Mutating a minibinder against an RBR-type E3 ubiquitin transferase

The target was an RBR-type E3 ubiquitin transferase from Amygdaloideae, possibly a single domain of it, and the binder had 63 residues. All structures and mutation effects described here were computed rather than measured.

Target: MSVKETCLICFEDIDVARMLSIGTCQHKYCLPCLKHHVEINLQGGLVAQCPHKDCKCEVNVDSCKTFLSSELANVLIERIKESLIPVTEKVYCPFPRCSALMSKQEVLENTKTSFVGEGGRKCVKCKHYFCINCKVPWHYDMSCYDFQRSETYSCVEDQLLKSFASKKLWRQCSKCNHMVELDSGCYHITCRCGHQFCYNCGAEWKNKQATCSCPIWDEHFIIRP

Starting design: MSKEERRRKRREYLERMINMLMERYNELEESGDFSPKVIKWMENIMKMIMYLIFQYLIAKFFN

The starting design lay against the target with two helices joined by a loop. The first ran from target Phe11 past Pro51 to Leu46, while the second touched target Ile40, Gln43, Gly44, Tyr92 and Phe164. This design served as the first lead, and each candidate was built on, and compared with, the current lead.

Candidate 1. Glu27Val/Met50Tyr changed a first-helix residue with no stable contact and a second-helix methionine resting on target Leu169, Leu182 and Phe221. Relative to the current lead, the pair made a far poorer predicted binder. No reliable pose emerged, leaving the cause unclear.

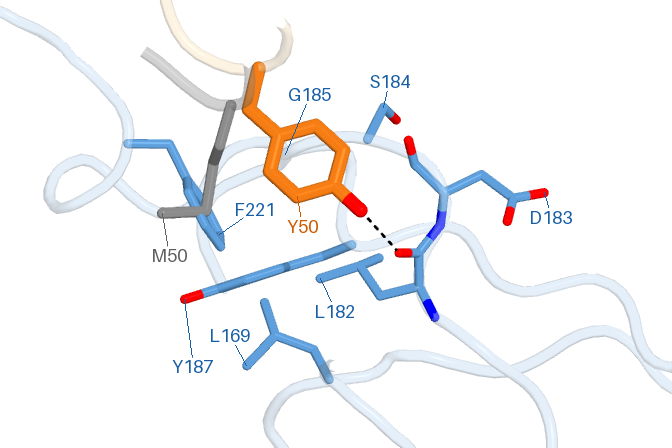
Met50Tyr near target Leu169, Leu182 and Phe221, with the old side chain gray, the new one orange and target residues blue. Throughout, dashed lines are the polar contacts of just the one model drawn; the text counts only contacts that most of the models share.

Candidate 2. Tyr13Pro replaced a first-helix ring lying against target Ile9 and Pro51. With this mutation, the binder was predicted to bind much worse. It could not be placed with confidence. Proline lacks a backbone amide hydrogen and may have disrupted the helix, besides removing the ring.

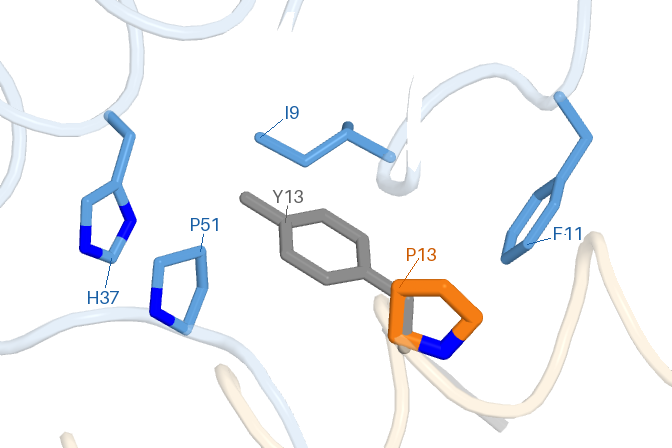
Tyr13Pro, laid onto the earlier pose, near target Ile9 and Pro51.

Candidate 3. Tyr13Ile put a branched hydrocarbon at the same site. There was reason to expect much weaker binding. Isoleucine touched target Ile9, Phe11 and Pro51, but the binder shifted, losing contacts from its Met20 to target Leu46 and its Arg24 to target Gly44. Both results suggested that tyrosine's shape helped seat the helix.

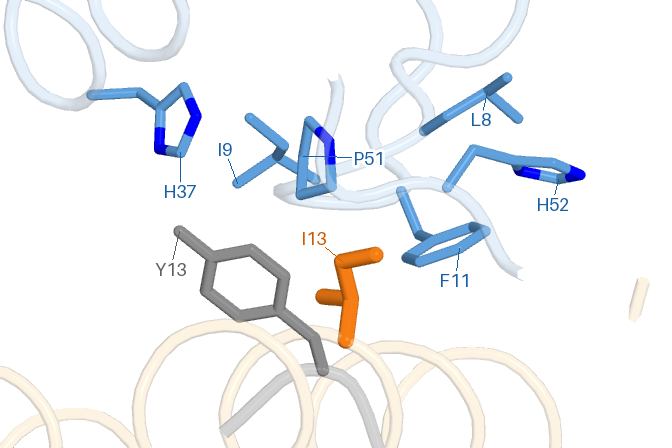
Tyr13Ile beside target Ile9, Phe11 and Pro51.

Candidate 4. Arg6Ser/Phe34Ser removed a first-helix arginine that lay on target Phe11 and hydrogen-bonded to its backbone, and a loop residue that grazed target Leu160. The pair made a poorer predicted binder than the current lead. Ser6 hardly reached Phe11, Ser34 had no lasting partner, and the second helix lost some packing. Serine was probably too short at one or both sites.

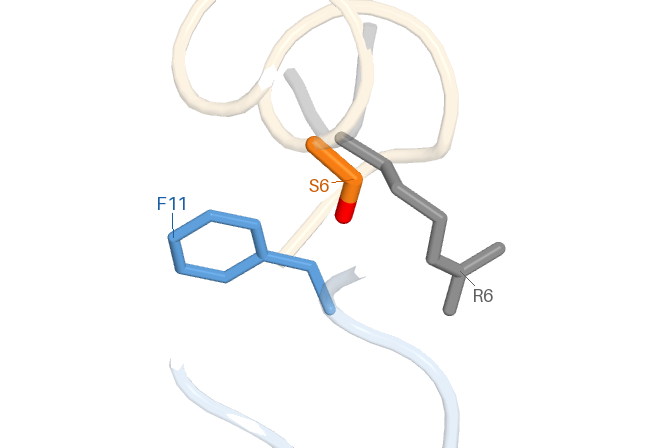
Arg6Ser beside target Phe11, with the old binder laid onto the new pose.

Candidate 5. Phe34Lys/Lys37Glu changed that loop residue and a second-helix lysine, which formed a salt bridge with target Glu82 and touched target Tyr92 and Ser99, close to the like-charged Arg79. With both mutations, binding was predicted to be far worse. The pose was uncertain; reversing the charge beside Glu82 may have contributed.

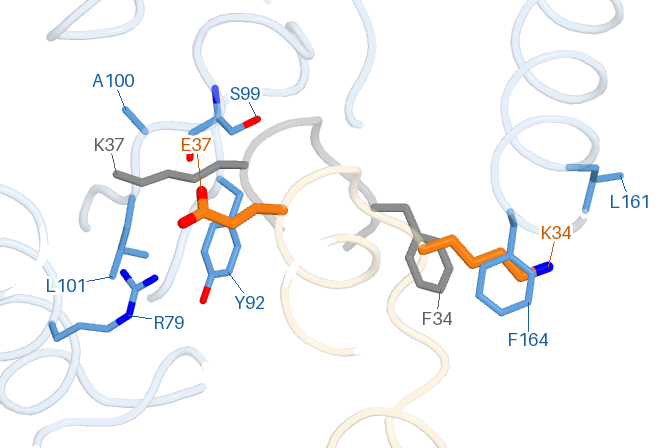
Phe34Lys/Lys37Glu near target Arg79, Tyr92 and Phe164.

Candidate 6. Arg10Ser/Asp33Ala shortened a first-helix residue brushing target Ile9, Cys10 and Phe11, and a loop residue resting on target Lys135. Binding was expected to weaken. Ser10 kept the faint contacts, Ala33 only skimmed target Tyr92 and Lys135, and binder Lys37 slipped off Tyr92. Reduced loop packing was one possible cause.

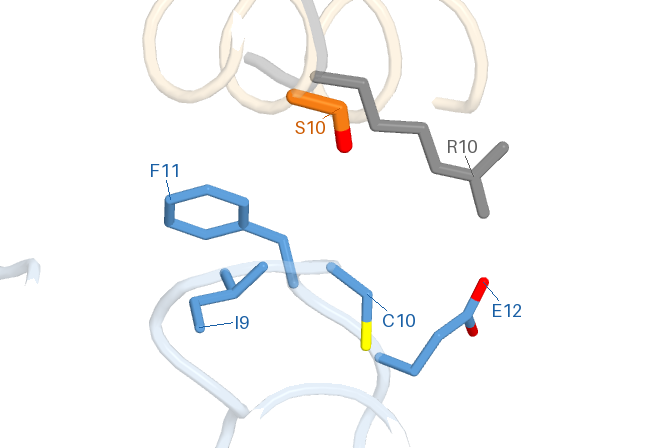
Arg10Ser near target Ile9, Cys10 and Phe11.

Candidate 7. Met17Asn replaced a first-helix methionine lying against target His37. Compared with the current lead, this made a much poorer predicted binder. No dependable pose was found. A short, polar amide probably suited this site less than a nonpolar chain did.

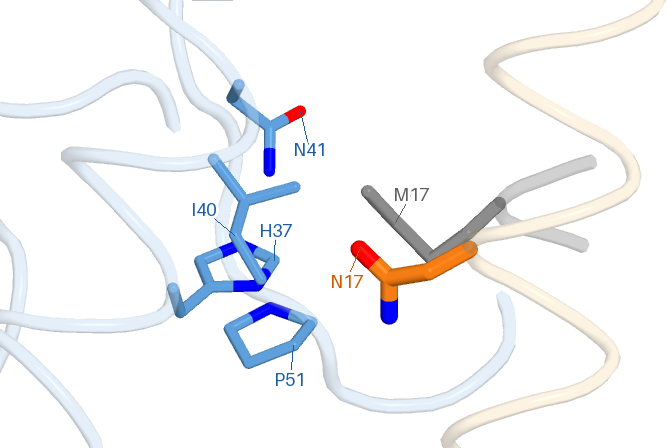
Met17Asn near target His37 and Ile40.

Candidate 8. Arg10Tyr/Ile39Met altered the lightly engaged Arg10 and a second-helix residue grazing target Leu160. With these mutations, the binder was predicted to bind worse. Tyr10 settled on target Ile9 and Met39 on target Ser163, Phe164 and Lys167, while the pose moved and binder Lys37 left target Ser99. The added packing apparently did not make up for the rearrangement.

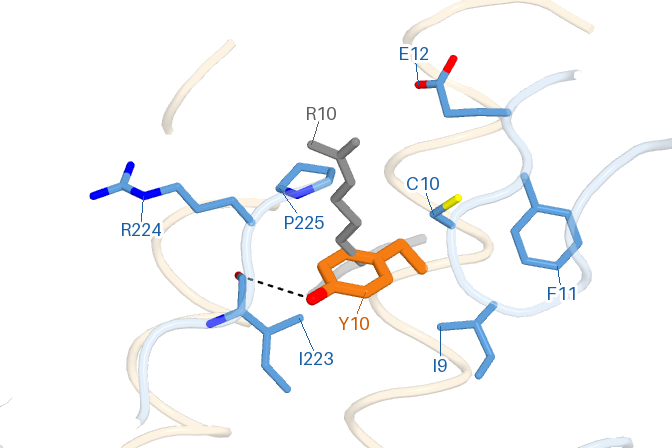
Arg10Tyr near target Ile9, Phe11 and Glu12.

Candidate 9. Leu21Ile/Glu27Asp changed two first-helix residues, one touching target Ile40 and one without a partner. There were grounds to expect far weaker binding. The binder shifted, Ile21 scarcely reached Ile40, and Asp27 stayed unengaged. Isoleucine branches nearer the backbone, which may have spoiled the fit, although aspartate also favors helices less than glutamate.

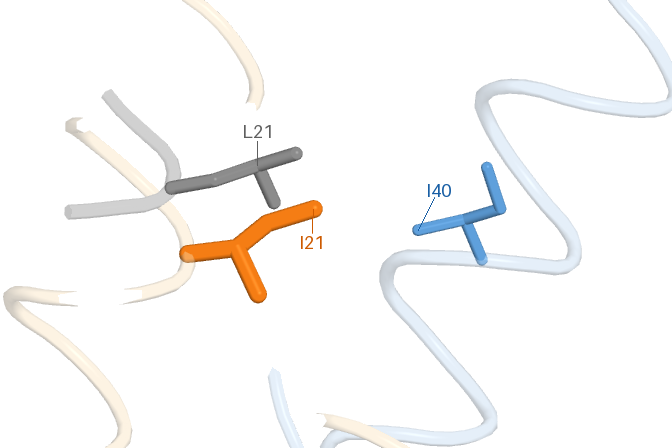
Leu21Ile beside target Ile40.

Candidate 10. Ile39Glu placed a charge where isoleucine had brushed target Leu160. Relative to the current lead, it made a poorer predicted binder. Glu39 found no stable partner, and binder Met42 lost target Phe164 as the pose moved. A carboxylate probably fitted badly beside these nonpolar residues.

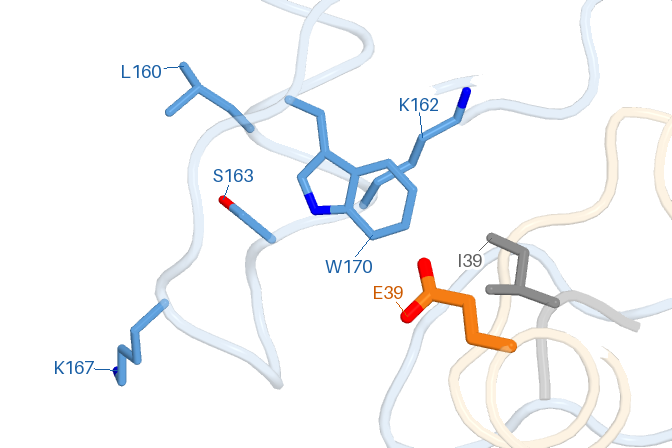
Ile39Glu near target Leu160, Ser163 and Lys167.

Candidate 11. Lys9Leu/Met17Leu changed first-helix residues resting on target Phe11 and His37, respectively. With this pair, the binder was predicted to bind better, and it became the current lead. Leu9 stayed on Phe11, while Leu17 met target Ile40. Both plausibly gave a better hydrophobic match, but neither was tested alone.

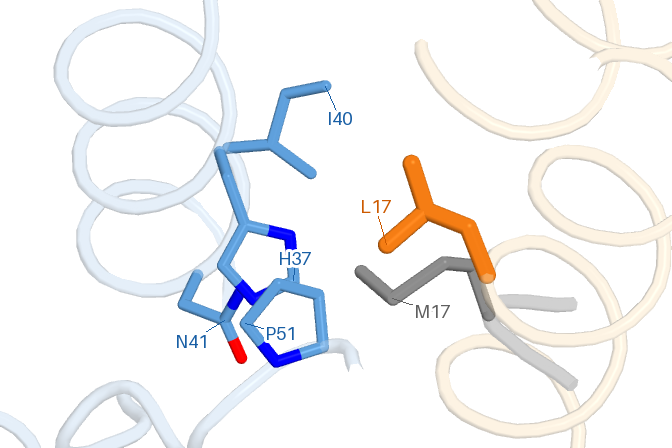
Met17Leu near target His37 and Ile40.

Candidate 12. Leu9Arg/Arg10Phe replaced the leucine on target Phe11 and an arginine that now hydrogen-bonded to the backbone of target Cys10 and formed a salt bridge with target Glu12. Much weaker binding was expected. The binder had no well-defined placement. Since lysine had been tolerated at position 9, losing the polar contacts of Arg10 seemed the likelier cause.

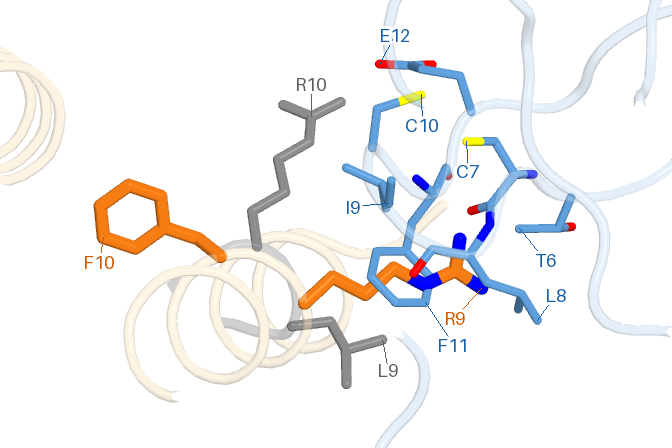
Leu9Arg/Arg10Phe, laid onto the earlier pose, near target Cys10, Phe11 and Glu12.

Candidate 13. Met48Asn replaced a second-helix methionine lying against target Ile40 and Gln43. Relative to the current lead, it made a better predicted binder and was carried forward. In a shifted pose, Asn48 still touched Ile40 and added a hydrogen bond to Gln43. The amide probably suited this partly polar site.

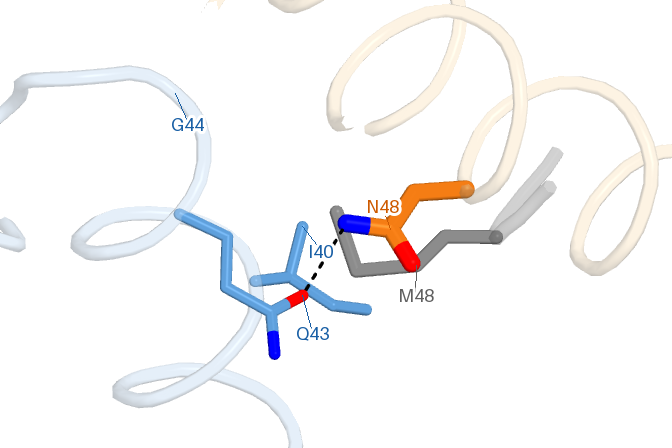
Met48Asn beside target Ile40, Gln43 and Gly44.

Candidate 14. Arg24Asn shortened a first-helix residue that touched target Leu46 and hydrogen-bonded to the backbone of target Gly44 and Gly45. With it, the binder was predicted to bind about equally well, and the lead was unchanged. Asn24 kept the Gly44 bond and the Leu46 contact, though binder Met20 lost Leu46. One backbone hydrogen bond apparently sufficed, even without a positive charge.

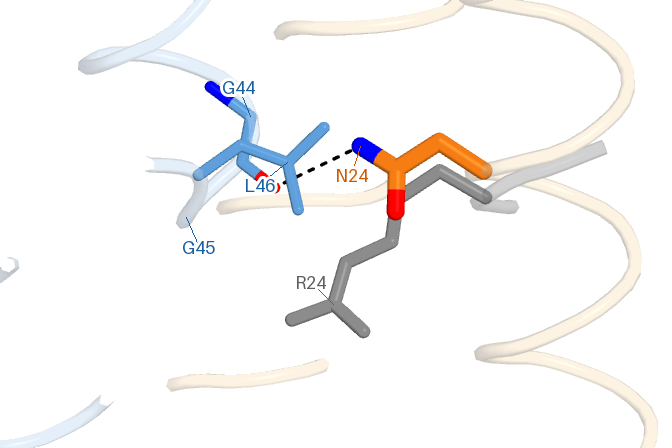
Arg24Asn beside target Gly44, Gly45 and Leu46.

Candidate 15. Arg24Val/Phe54His changed the same arginine and a second-helix residue that by now had no stable contact. There was reason to expect far weaker binding. Val24 touched target Leu46 but made neither hydrogen bond, His54 remained free, and the binder's loop left target Tyr92. The missing bonds were a likely cause, although His54 could not be excluded.

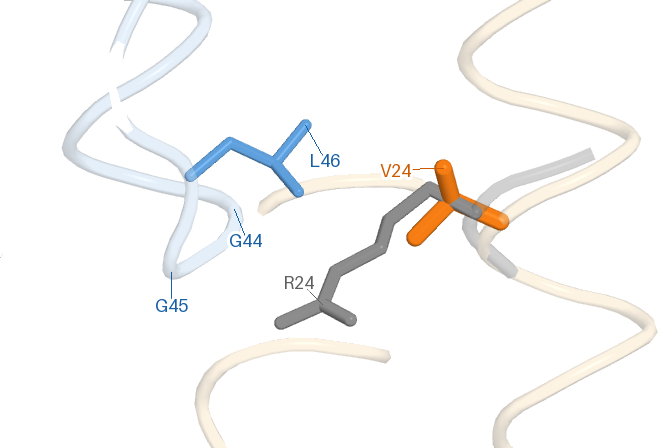
Arg24Val beside target Gly44, Gly45 and Leu46.

Candidate 16. Met50Gly/Ile53Thr changed two second-helix residues, neither with a lasting target contact in the current lead. The pair made a roughly equivalent predicted binder and was not kept. Gly50 just grazed target Phe221 and Thr53 had no partner, suggesting that this stretch contributed little in this pose.

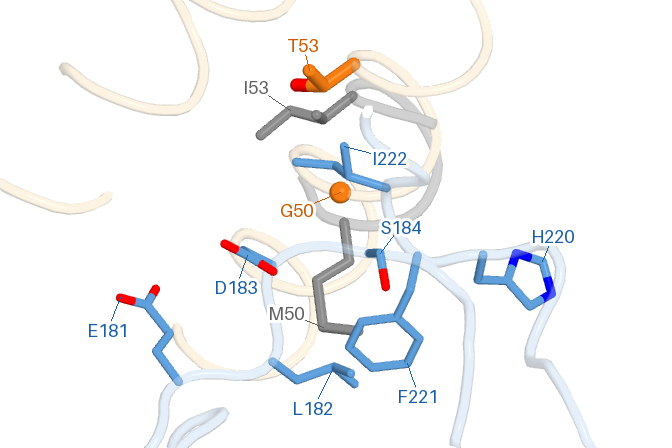
Met50Gly/Ile53Thr near target Leu182 and Phe221.

Candidate 17. Lys37Glu, now alone, reversed the charge of the residue touching target Glu82, Tyr92 and Ser99. With this mutation, binding was predicted to be worse. Glu37 formed a salt bridge with target Arg79, but it left Tyr92, as did binder Ser35, Val38 and Trp41. The new charge pair apparently could not replace the old one and the packing around it.

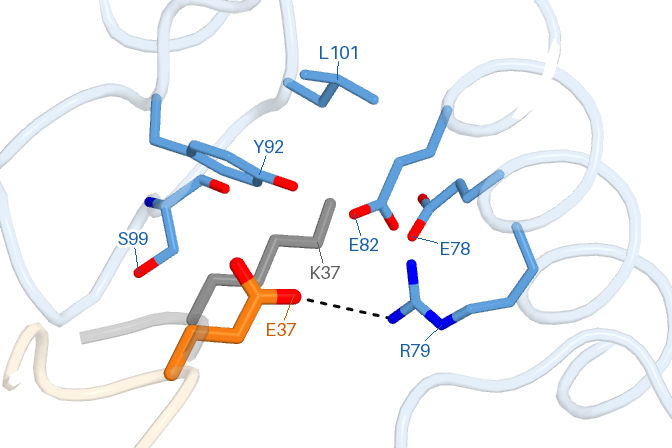
Lys37Glu among target Arg79, Glu82 and Tyr92.

Candidate 18. Leu21Trp/Tyr25Glu changed the leucine on target Ile40 and a first-helix neighbor brushing target Phe164. Binding was expected to be much weaker. Trp21 spread over target Ile40, Asn41, Gly44 and Leu46, and Glu25 met Phe164, but binder Met1, Arg10 and Tyr13 each lost an interaction. The bulky ring may have displaced the helix, though it was not tested alone.

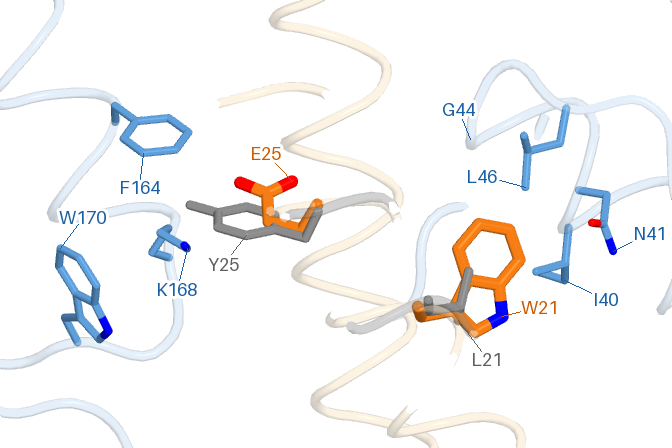
Leu21Trp/Tyr25Glu near target Ile40, Leu46 and Phe164.

The best design was candidate 13, carrying Lys9Leu/Met17Leu/Met48Asn. Its interface was modelled with confidence, and it was predicted to bind far better than the starting design.

Final design: MSKEERRRLRREYLERLINMLMERYNELEESGDFSPKVIKWMENIMKNIMYLIFQYLIAKFFN

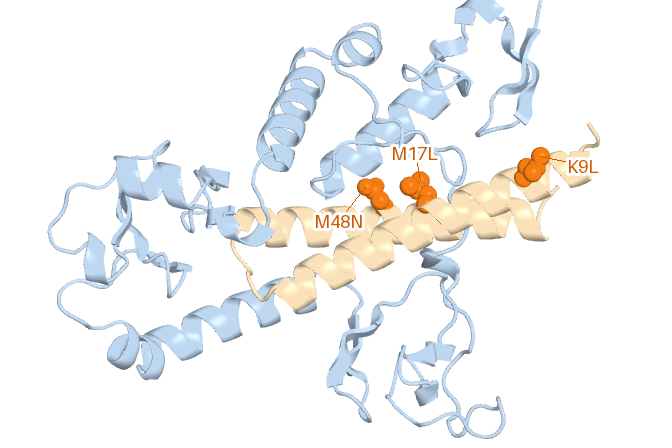
The final complex, with the target pale blue, the binder pale orange and the side chains that differ from the start as orange spheres.

For this target, the predictions favored a first helix with leucines at 9, 17 and 21 covering target Phe11 and Ile40, and Tyr13 against target Ile9, His37 and Pro51. They also favored polar anchors: arginines at 6 and 10 along target Cys10 to Glu12, and a hydrogen-bond donor at 24 for the backbone of target Gly44. The support for positions 6, 9, 10 and 21 came only from paired mutations. On the second helix, they favored Lys37 facing target Glu82, intact packing around target Tyr92, Ile39 by target Phe164, and a small amide at 48 facing target Gln43. Positions 50 and 53 appeared tolerant in the final pose. The predictions argued against proline or isoleucine at 13, a short polar residue at 17, negative charge at 37 or 39, and new local contacts gained at the cost of the binder's overall seating.